# Fitting an antibody to ribosome hibernation promoting factor

How can one binding surface satisfy oily side chains, exposed backbone groups and charged residues that lie side by side? That is the problem posed by this site on ribosome hibernation promoting factor from Pseudomonadota, where loops meet helices and strands. The binder is an antibody Fv, made of heavy and light variable domains.

Target sequence: MKINITGHHLEITNGINDHIHNKIKKIKGHADYILEVKVILSVDNITHNAEANIHLPKTTLHAKCSSNDMYKSIDLLINKLDKQIIKHKEKMTDHHPLDNPKRADFSNEN

Starting design: VH: QVQLVQSGAEVKKPGASVKVSCKAFGYTFTYHAMHWVRQAPGQGLEWVGWIYIRNGNTNYAQKFQGRVTMTRDTSISTAYMELSRLRSDDTAVYYCARGDLLDLSLDIWGQGTMVTVSS VL: DIQMTQSPSSVSASVGDRVTIACRASESIDTRLNWYQQRPGKAPQLLIYAADYLGSGVPSRFSGSGSGTDFTLTINSLQPEDFATYYCQQSYSFPFTFGGGTKLEIK

Predicted starting complex, target first:
């Protein structure tokens, strides 16, 4: 998995870089098929924006979060992306096209 | 190399104004903030205010509000602090310091400018 | 304004000692706490930012810890060049206030 962190008209600090990498560990633990995560950070007056794209083999997930603190904006962003990853993962596991002919049976499927 | 170079020492009378300059070298000036911090003789550090270089927005400590003006000229990578209606308790070394925009730390400091207000 | 209280105001220690300096915020500042070293007659220098990250070129004998209101700076194996005054500063909300300083004297 490739991680790219970019500052829009700002320099990325080691503290922010480490924070992003540590938070992304949670997403990697859920989905090892992720190809790339691109994070873009920006500051506009007192608004700290954190935005990301997660590149998957056949789609891209996107989120943007803002707050008055970049560490908080990153936390919100990662939580939002994690929810999208879980939802995408559920779509993959819920589609057992030809493997559910007896839909009442084994795992109490509905 | 990354550095900040300040204008020279100033001696002023009460009621006058002073304008201190801070020229930045070796980094993208508009990607940071500039803070101003002062230190009276034998005293600790006191935050005066900051300027967000890209857009010129400022924030000043309440005790300086109405007396301090922070500006910058991006064409020459220089920040300025002007303090008006000087009084003897404004006697201090005035530092400029580069402010990181993400962690809000003051990671590069100028050499300081002594401003003496003699009554 | 958030008030920053440092303790002790001064400390005397020997080369090789471990020294701990405390900084307390009047309200929670999360991890938005910086430490600076000021040697006599010199400008301050960044030591620690975001509570526990080393500034560029800072020796590993320095470390920071804490979150919320209570923070510490630790110097392991004190060296002669560590004779200085140390300041904490919160960067959580304007104005970005400093602590009163801790003067470290080497015996």
């Amino acid at each position: 998995m490739k991680i790219n962190i970019t500052g829009h008209h700002l320099e990325i600090t080691n503290g922010i870089n480490d924070h992003i990498h540590n938070k992304i560990k949670k997403i990697k633990g859920h989905a090892d098929y992720i190809l790339e995560v691109k994070v873009i950070l920006s500051v506009d007056n007192i608004t700290h924006n954190a935005e990301a794209n997660i590149h998957l083999p056949k789609t891209t997930l996107h989120a943007k979060c803002s707050s008055n603190d970049m560490y908080k904006s990153i936390d919100l962003l990662i939580n939002k992306l994690d929810k999208q990853i879980i939802k995408h993962k559920e779509k993959m596991t819920d589609h057992h096209p030809l493997d559910n002919p007896k839909r009442a049976d084994f795992s109490n499927e509905n | 190399q990354v550095q900040l170079v300040q204008s020279g020492a100033e001696v002023k009378k009460p009621g006058a104004s002073v304008k201190v300059s801070c020229k930045a070298f070796g980094y993208t000036f508009t990607y940071h903030a500039m803070h101003w911090v002062r230190q009276a003789p034998g005293q600790g550090l006191e935050w005066v205010g900051w300027i967000y270089i890209r857009n010129g927005n400022t924030n000043y400590a309440q005790k300086f509000q109405g007396r301090v003006t922070m500006t910058r000229d991006t064409s020459i990578s220089t920040a300025y602090m002007e303090l008006s209606r000087l009084r003897s308790d404004d006697t201090a070394v005035y530092y400029c310091a580069r402010g990181d925009l993400l962690d809000l730390s003051l990671d590069i400091w100028g050499q300081g400018t002594m401003v003496t207000v003699s009554s | 304004d958030i008030q920053m209280t440092q303790s002790p105001s001064s400390v005397s220690a020997s080369v090789g000692d471990r020294v701990t300096i405390a900084c307390r915020a009047s309200e929670s500042i999360d991890t938005r706490l910086n430490w600076y070293q000021q040697r006599p007659g010199k400008a301050p220098q960044l030591l620690i930012y975001a509570a526990d990250y080393l500034g560029s070129g800072v020796p590993s004998r320095f470390s920071g810890s804490g979150s919320g209101t209570d923070f510490t700076l630790t110097i392991n194996s004190l060296q002669p060049e560590d004779f200085a005054t140390y300041y904490c500063q919160q960067s959580y909300s304007f104005p970005f206030t400093f602590g009163g300083g801790t003067k470290l004297e080497i015996k």

All structures and binding effects here are model predictions, and experiments might show something different. Numbering is sequential along each chain, and antibody residues are marked heavy or light. Each round tests a replacement against the parent, the best design so far.

## Round 1: heavy L102Q

Heavy Leu102, in CDR-H3, nestles against target Leu10, Ile12, Ile16 and Met70. What happens when it becomes glutamine?

Prediction: The variant scores far below the parent, with no reliable placement on the target. Glutamine is close to leucine in size, so the likely problem is a polar amide among hydrophobic side chains.

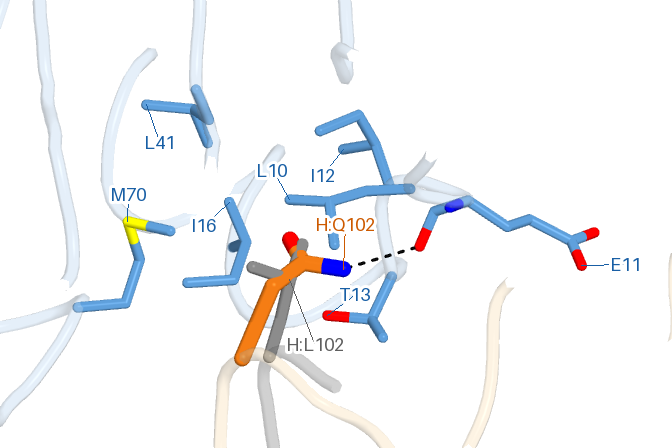
Heavy L102Q, with the old side chain gray, the new one orange, and target residues including Leu10, Ile12, Ile16 and Met70 blue. Here and below, any dashes link polar atoms that lie close in one sampled model; the description keeps to bonds found in a majority of the models.

## Round 2: heavy Y52L

In CDR-H2, heavy Tyr52 hydrogen-bonds to the backbone of target Val43 and rests against target Asn45. How does leucine fare here?

Prediction: It ranks lower, and its binding geometry is uncertain. Leucine has neither a hydroxyl nor a flat ring, so it probably gives up both the backbone bond and some of the fit.

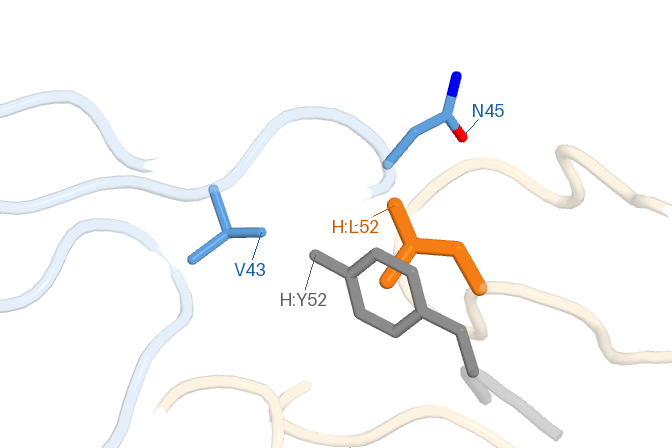
Heavy Y52L beside target Val43 and Asn45.

## Round 3: light Y53E

Light Tyr53, in CDR-L2, lies against Gly15 and Asp18 on a target helix. What does glutamate do in its place?

Prediction: The design ranks far lower and yields no dependable complex. Glycine leaves an open patch of helix that a ring can cover. Glutamate plausibly loses that cover while bringing negative charge toward target Asp18.

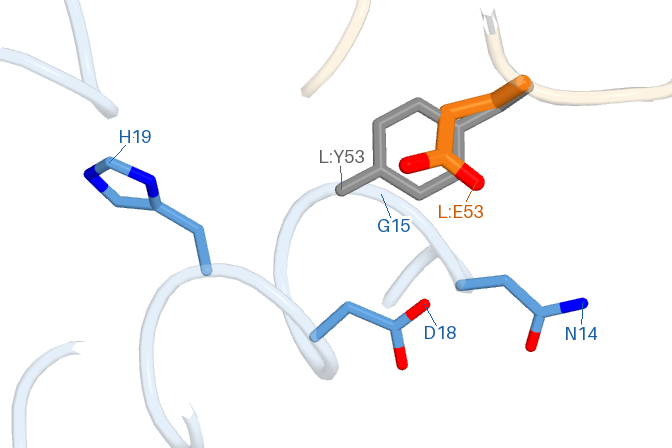
Light Y53E laid onto the parent's pose, near target Asn14, Gly15, Asp18 and His19.

## Round 4: light R32V

Light Arg32, in CDR-L1, forms a salt bridge with target Asp69 and leans on target Tyr71. How does valine compare?

Prediction: Valine scores far below arginine, leaving the antibody's position unresolved. A short, neutral side chain cannot form the salt bridge and probably cannot reach the target's ring either.

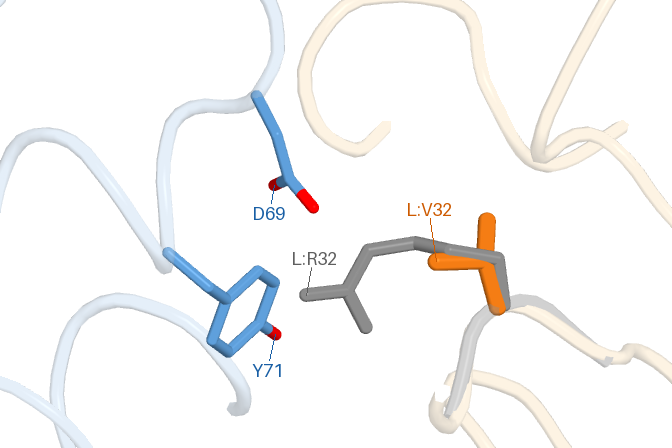
Light R32V overlaid on the parent's pose, with target Asp69 and Tyr71.

## Round 5: light Y49L

Light Tyr49, a framework residue, hydrogen-bonds to the target backbone at Asn14 and Gly15 and presses against that glycine. What follows from replacing it with leucine?

Prediction: This variant ranks far lower, and no trustworthy arrangement emerges. The likely cost is the loss of hydrogen bonding to the backbone, which a hydrocarbon side chain cannot supply.

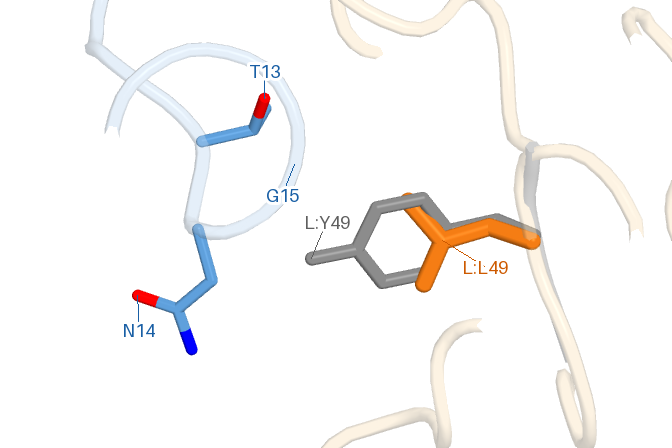
Light Y49L placed on the parent's pose, beside target Thr13, Asn14 and Gly15.

## Round 6: heavy L102R

The parent is still the starting design, with heavy Leu102 against target Leu10, Ile12, Ile16 and Met70. What if arginine takes this position?

Prediction: Arginine scores far below leucine, and the complex cannot be modelled with confidence. Its charged tip would presumably have to shed water among side chains that offer no countercharge.

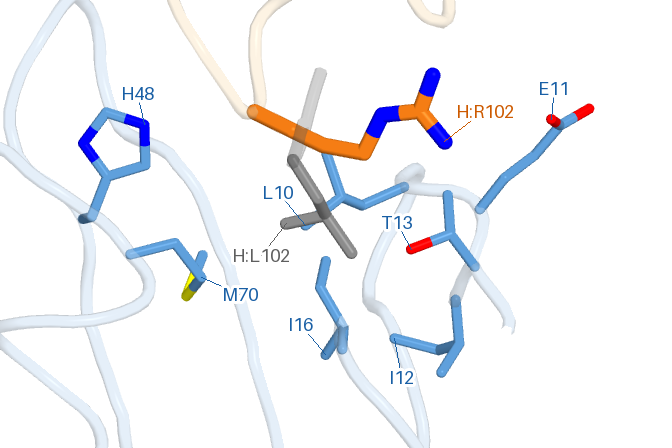
Heavy L102R among target residues including Leu10, Ile12, Ile16, His48 and Met70.

## Round 7: heavy L102F

Phenylalanine offers an aromatic ring to the same target cluster of leucine, isoleucines and methionine. How does it compare with heavy Leu102?

Prediction: It ranks far lower, without a settled binding mode. Hydrophobic character alone appears insufficient: the larger, rigid ring may not fit a space that accommodates branched leucine.

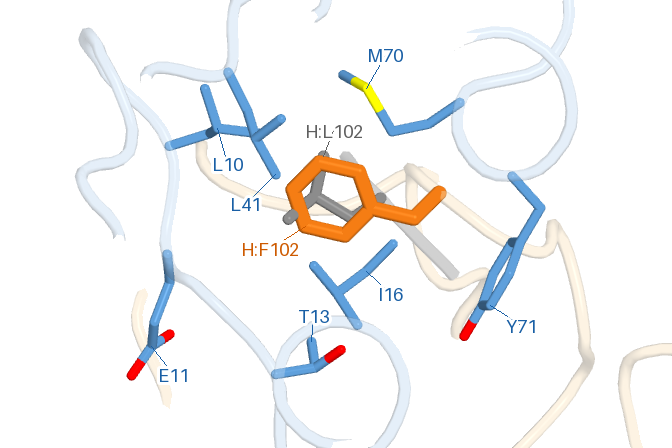
Heavy L102F with target residues including Leu10, Ile16, Leu41, Met70 and Tyr71.

## Round 8: heavy L102E

What happens when glutamate replaces heavy Leu102 at its contact with target Leu10, Ile12, Ile16 and Met70?

Prediction: The variant scores far below the parent, and its contacts cannot be assigned reliably. Burying a carboxylate here is probably costly. Together, the replacements at this position suggest a need for both nonpolar chemistry and a leucine-like shape.

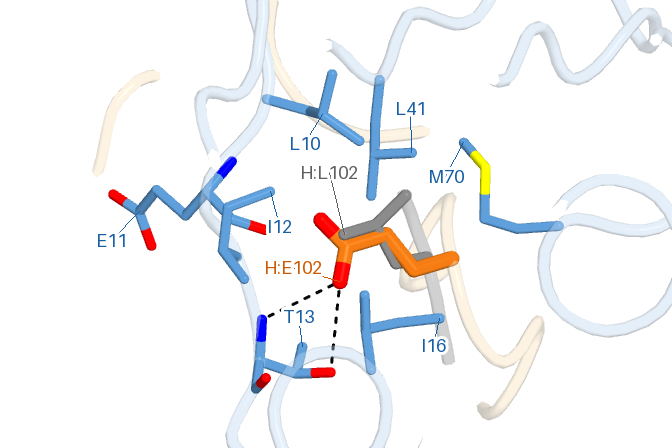
Heavy L102E near target residues including Leu10, Ile12, Ile16 and Met70.

## Round 9: heavy D103E

Heavy Asp103, in CDR-H3, touches target Thr13 and Tyr71 and hydrogen-bonds to both. What does lengthening it to glutamate do?

Prediction: The design scores above the parent, and heavy D103E is carried forward. Glutamate keeps both partners and adds a hydrogen bond to the backbone of target Ile16. Its extra reach may help the carboxylate approach the start of the helix, where backbone amides often welcome an acceptor.

Elsewhere, light Ala50 now meets target Tyr71, while heavy Asp100 loses contact with target Thr13 and light Tyr49 loses its bond to the backbone of target Asn14.

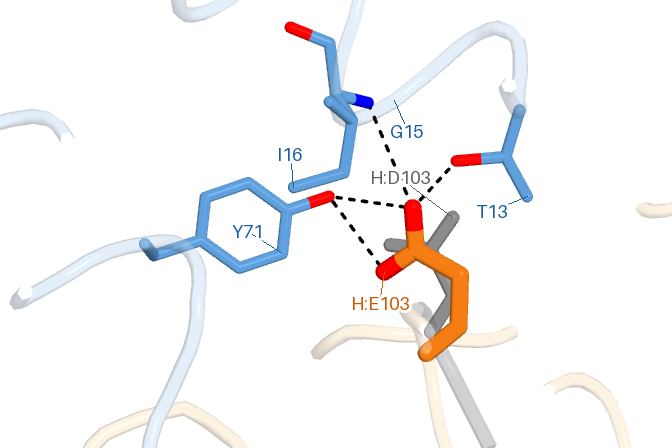
Heavy D103E with target Thr13, Gly15, Ile16 and Tyr71.

## Round 10: heavy Y31T

Heavy Tyr31, in CDR-H1, rests on target His9 and Leu10. How does the smaller threonine fare?

Prediction: It ranks about level with the parent and is not kept. Threonine touches the same target residues, which suggests that an aromatic ring offers no particular advantage here.

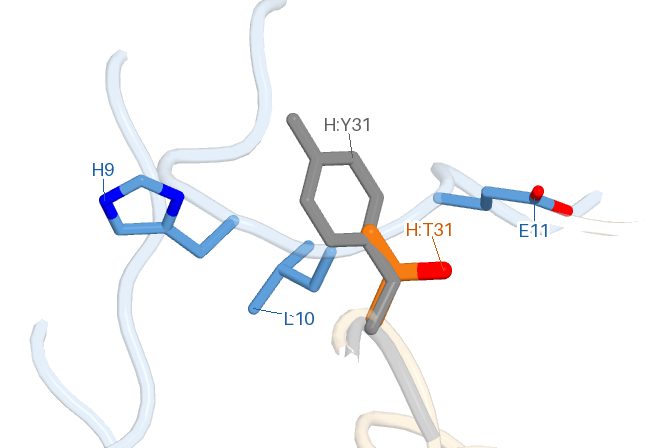
Heavy Y31T beside target His9, Leu10 and Glu11.

## Round 11: light Y49L

With heavy Glu103 in place, light Tyr49 touches target Gly15 and hydrogen-bonds to its backbone. What does leucine do in this setting?

Prediction: Once again it scores far below the parent, with no convincing docked arrangement. Even without the bond to target Asn14, the tyrosine seems to matter, through its remaining hydrogen bond, its shape or both.

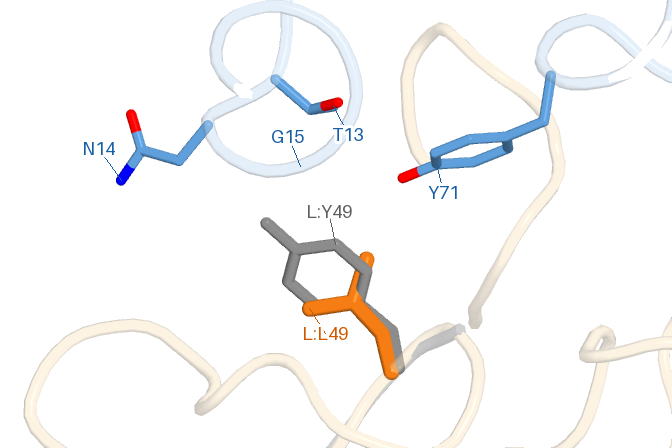
Light Y49L superimposed on the parent's pose, with target Thr13, Asn14, Gly15 and Tyr71.

## Round 12: heavy E103K

Heavy Glu103 hydrogen-bonds to the target at Thr13, Tyr71 and the backbone of Ile16. What happens when lysine reverses its charge?

Prediction: Lysine ranks far lower, and where the antibody sits becomes unclear. Aspartate and glutamate can accept hydrogen bonds, whereas charged lysine can only donate them, a probable mismatch for this site.

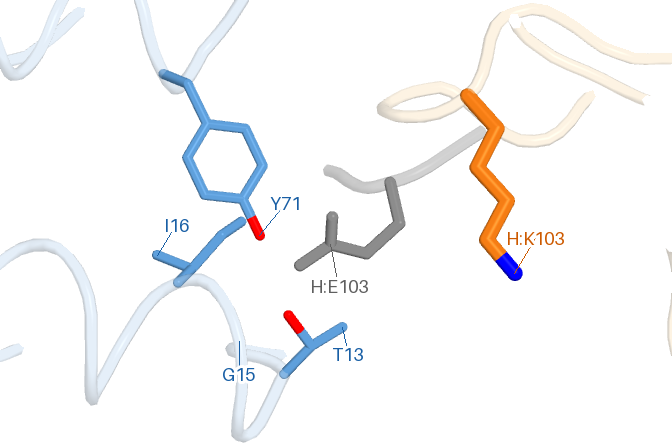
Heavy E103K near target Thr13, Gly15, Ile16 and Tyr71.

## Round 13: heavy Y31D

Heavy Tyr31 still lies against target His9 and Leu10. How does the design respond to aspartate there?

Prediction: It scores far above the parent, so heavy Y31D joins heavy D103E. Aspartate touches only target His9, while heavy Leu101 takes up contact with target Leu10. Light Tyr53 gains contact with target Asn14 and a hydrogen bond to target Asp18. Meanwhile, heavy Asn55 and Asn57 lose their hydrogen bonds to target Asn45, and light Tyr49 no longer presses on target Gly15.

Since threonine makes little difference, simply removing the ring is an unlikely explanation. Negative charge may suit the neighbouring histidine, or the wider adjustments may help, but the contacts do not clearly explain so large a gain.

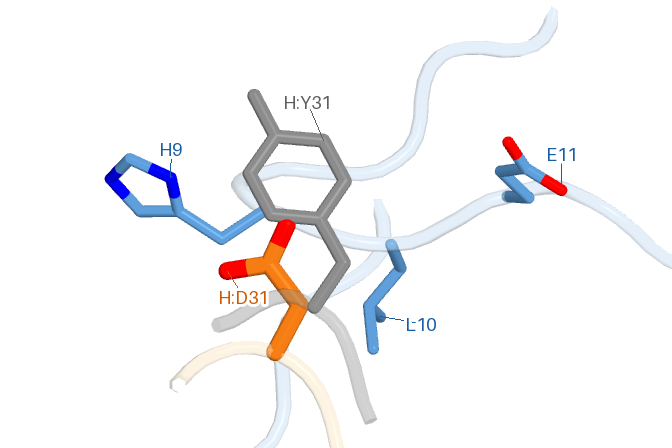
Heavy Y31D with target His9, Leu10 and Glu11.

## Round 14: light Y49S

In this parent, light Tyr49 touches target Thr13 and hydrogen-bonds to the target backbone at Asn14 and Gly15. What does serine, another hydroxyl-bearing residue, do here?

Prediction: The variant ranks far lower. Serine makes no lasting contact, the antibody shifts, and heavy Tyr52 loses its backbone bond to target Val43 along with its contacts to target Asp44 and Asn45. Taken with the leucine results, this suggests that the position needs tyrosine's long ring to carry a hydroxyl to the target.

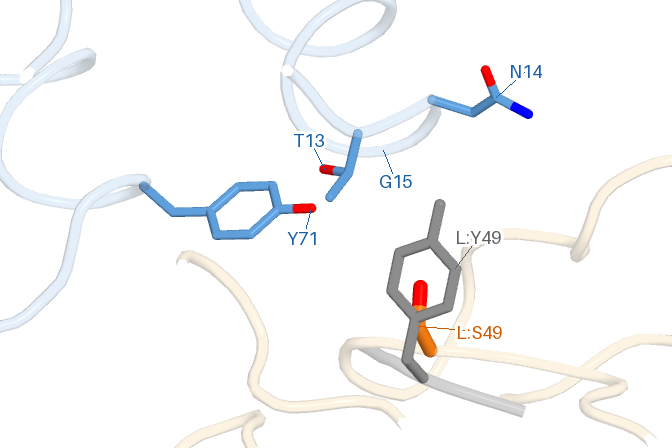
Light Y49S with target Thr13, Asn14, Gly15 and Tyr71.

## Round 15: heavy L104K

Heavy Leu104, in CDR-H3, only grazes target His48. What comes of replacing it with lysine?

Prediction: The design ranks higher and becomes the parent. Lysine forms a salt bridge with target Asp69 and a hydrogen bond to the backbone of target Asn68. Light Asp30 also no longer sits close to the like charge of target Asp69. The gain probably reflects trading a little-used hydrophobic side chain for one that complements this acidic loop.

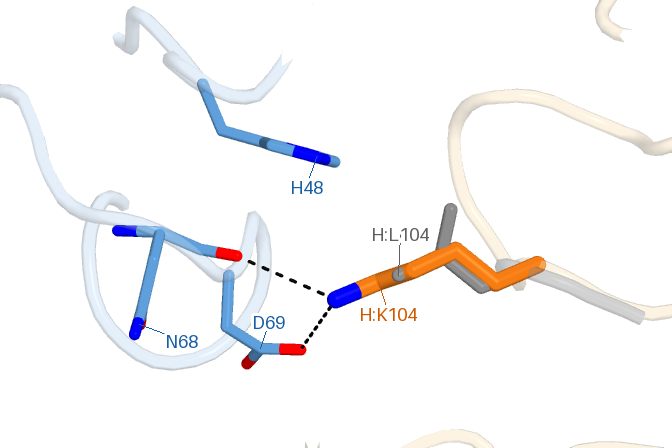
Heavy L104K beside target His48, Asn68 and Asp69.

## Round 16: light T31K

Light Thr31, in CDR-L1, has no persistent contact with the target. What effect does lysine have here?

Prediction: The two designs score about the same, and threonine stays. Lysine finds no steady partner either, suggesting that added positive charge does little unless it is placed to meet one.

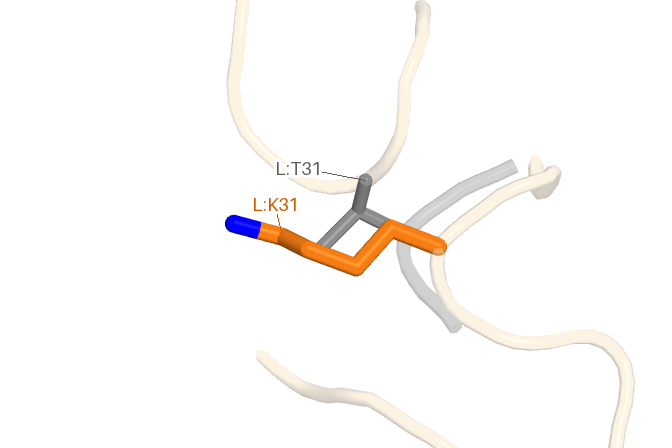
Light T31K, with no target residue near enough to draw.

## Round 17: light D52S

Light Asp52, in CDR-L2, does not consistently touch the target. What happens when serine removes its charge?

Prediction: The ranking is essentially unchanged, and the parent is retained. Serine also makes no regular contact, so this charge seems to matter little to predicted binding.

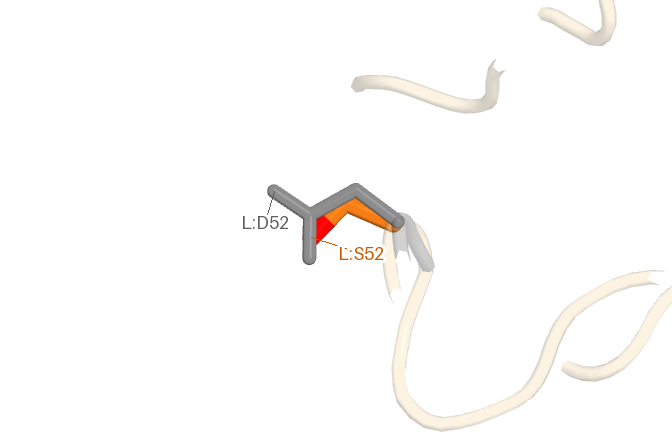
Light D52S, with no target residue within drawing range.

## The resulting design: heavy Y31D+D103E+L104K

The best design overall carries heavy Y31D+D103E+L104K with an unchanged light chain. It ranks far higher than the starting design, and its interface is predicted with confidence.

Final design: VH: QVQLVQSGAEVKKPGASVKVSCKAFGYTFTDHAMHWVRQAPGQGLEWVGWIYIRNGNTNYAQKFQGRVTMTRDTSISTAYMELSRLRSDDTAVYYCARGDLLEKSLDIWGQGTMVTVSS VL: DIQMTQSPSSVSASVGDRVTIACRASESIDTRLNWYQQRPGKAPQLLIYAADYLGSGVPSRFSGSGSGTDFTLTINSLQPEDFATYYCQQSYSFPFTFGGGTKLEIK

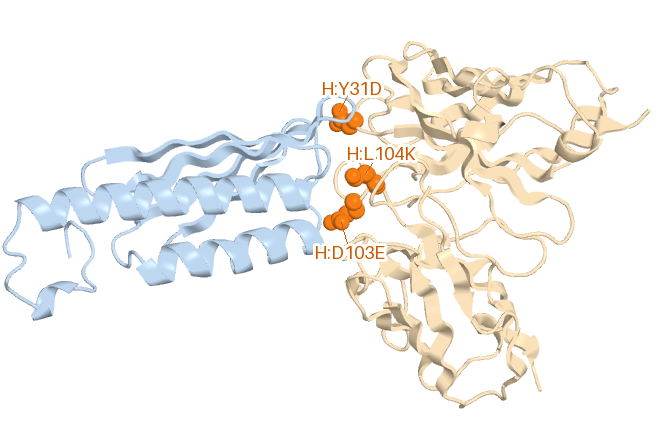
The whole final complex, with the target pale blue, the antibody pale orange and side chains that differ from the start as orange spheres.

## What this target wants from a binder

The predictions favor a closely fitted hydrophobic contact with polar partners around it, much of it supplied by CDR-H3. Heavy Leu102 fits against target Leu10, Ile12, Ile16 and Met70. At heavy position 103, an acid engages target Thr13 and Tyr71, and glutamate is preferred to aspartate, although its extra backbone bond is not evident in the final model.

Elsewhere, the favored charges have specific neighbours: heavy Lys104 and light Arg32 pair with target Asp69, and heavy Asp31 sits against target His9. Tyrosine is preferred at light position 49 and heavy position 52, where it reaches the target backbone, and at light position 53, where it covers the helix near target Gly15.

The predictions argue against polar, charged or aromatic replacements for heavy Leu102, a positive charge at heavy position 103, an acid at light position 53, and shorter side chains in place of light Arg32, light Tyr49 or heavy Tyr52. Changing charge at light positions 31 and 52, which lack steady target partners, is expected to do little for binding.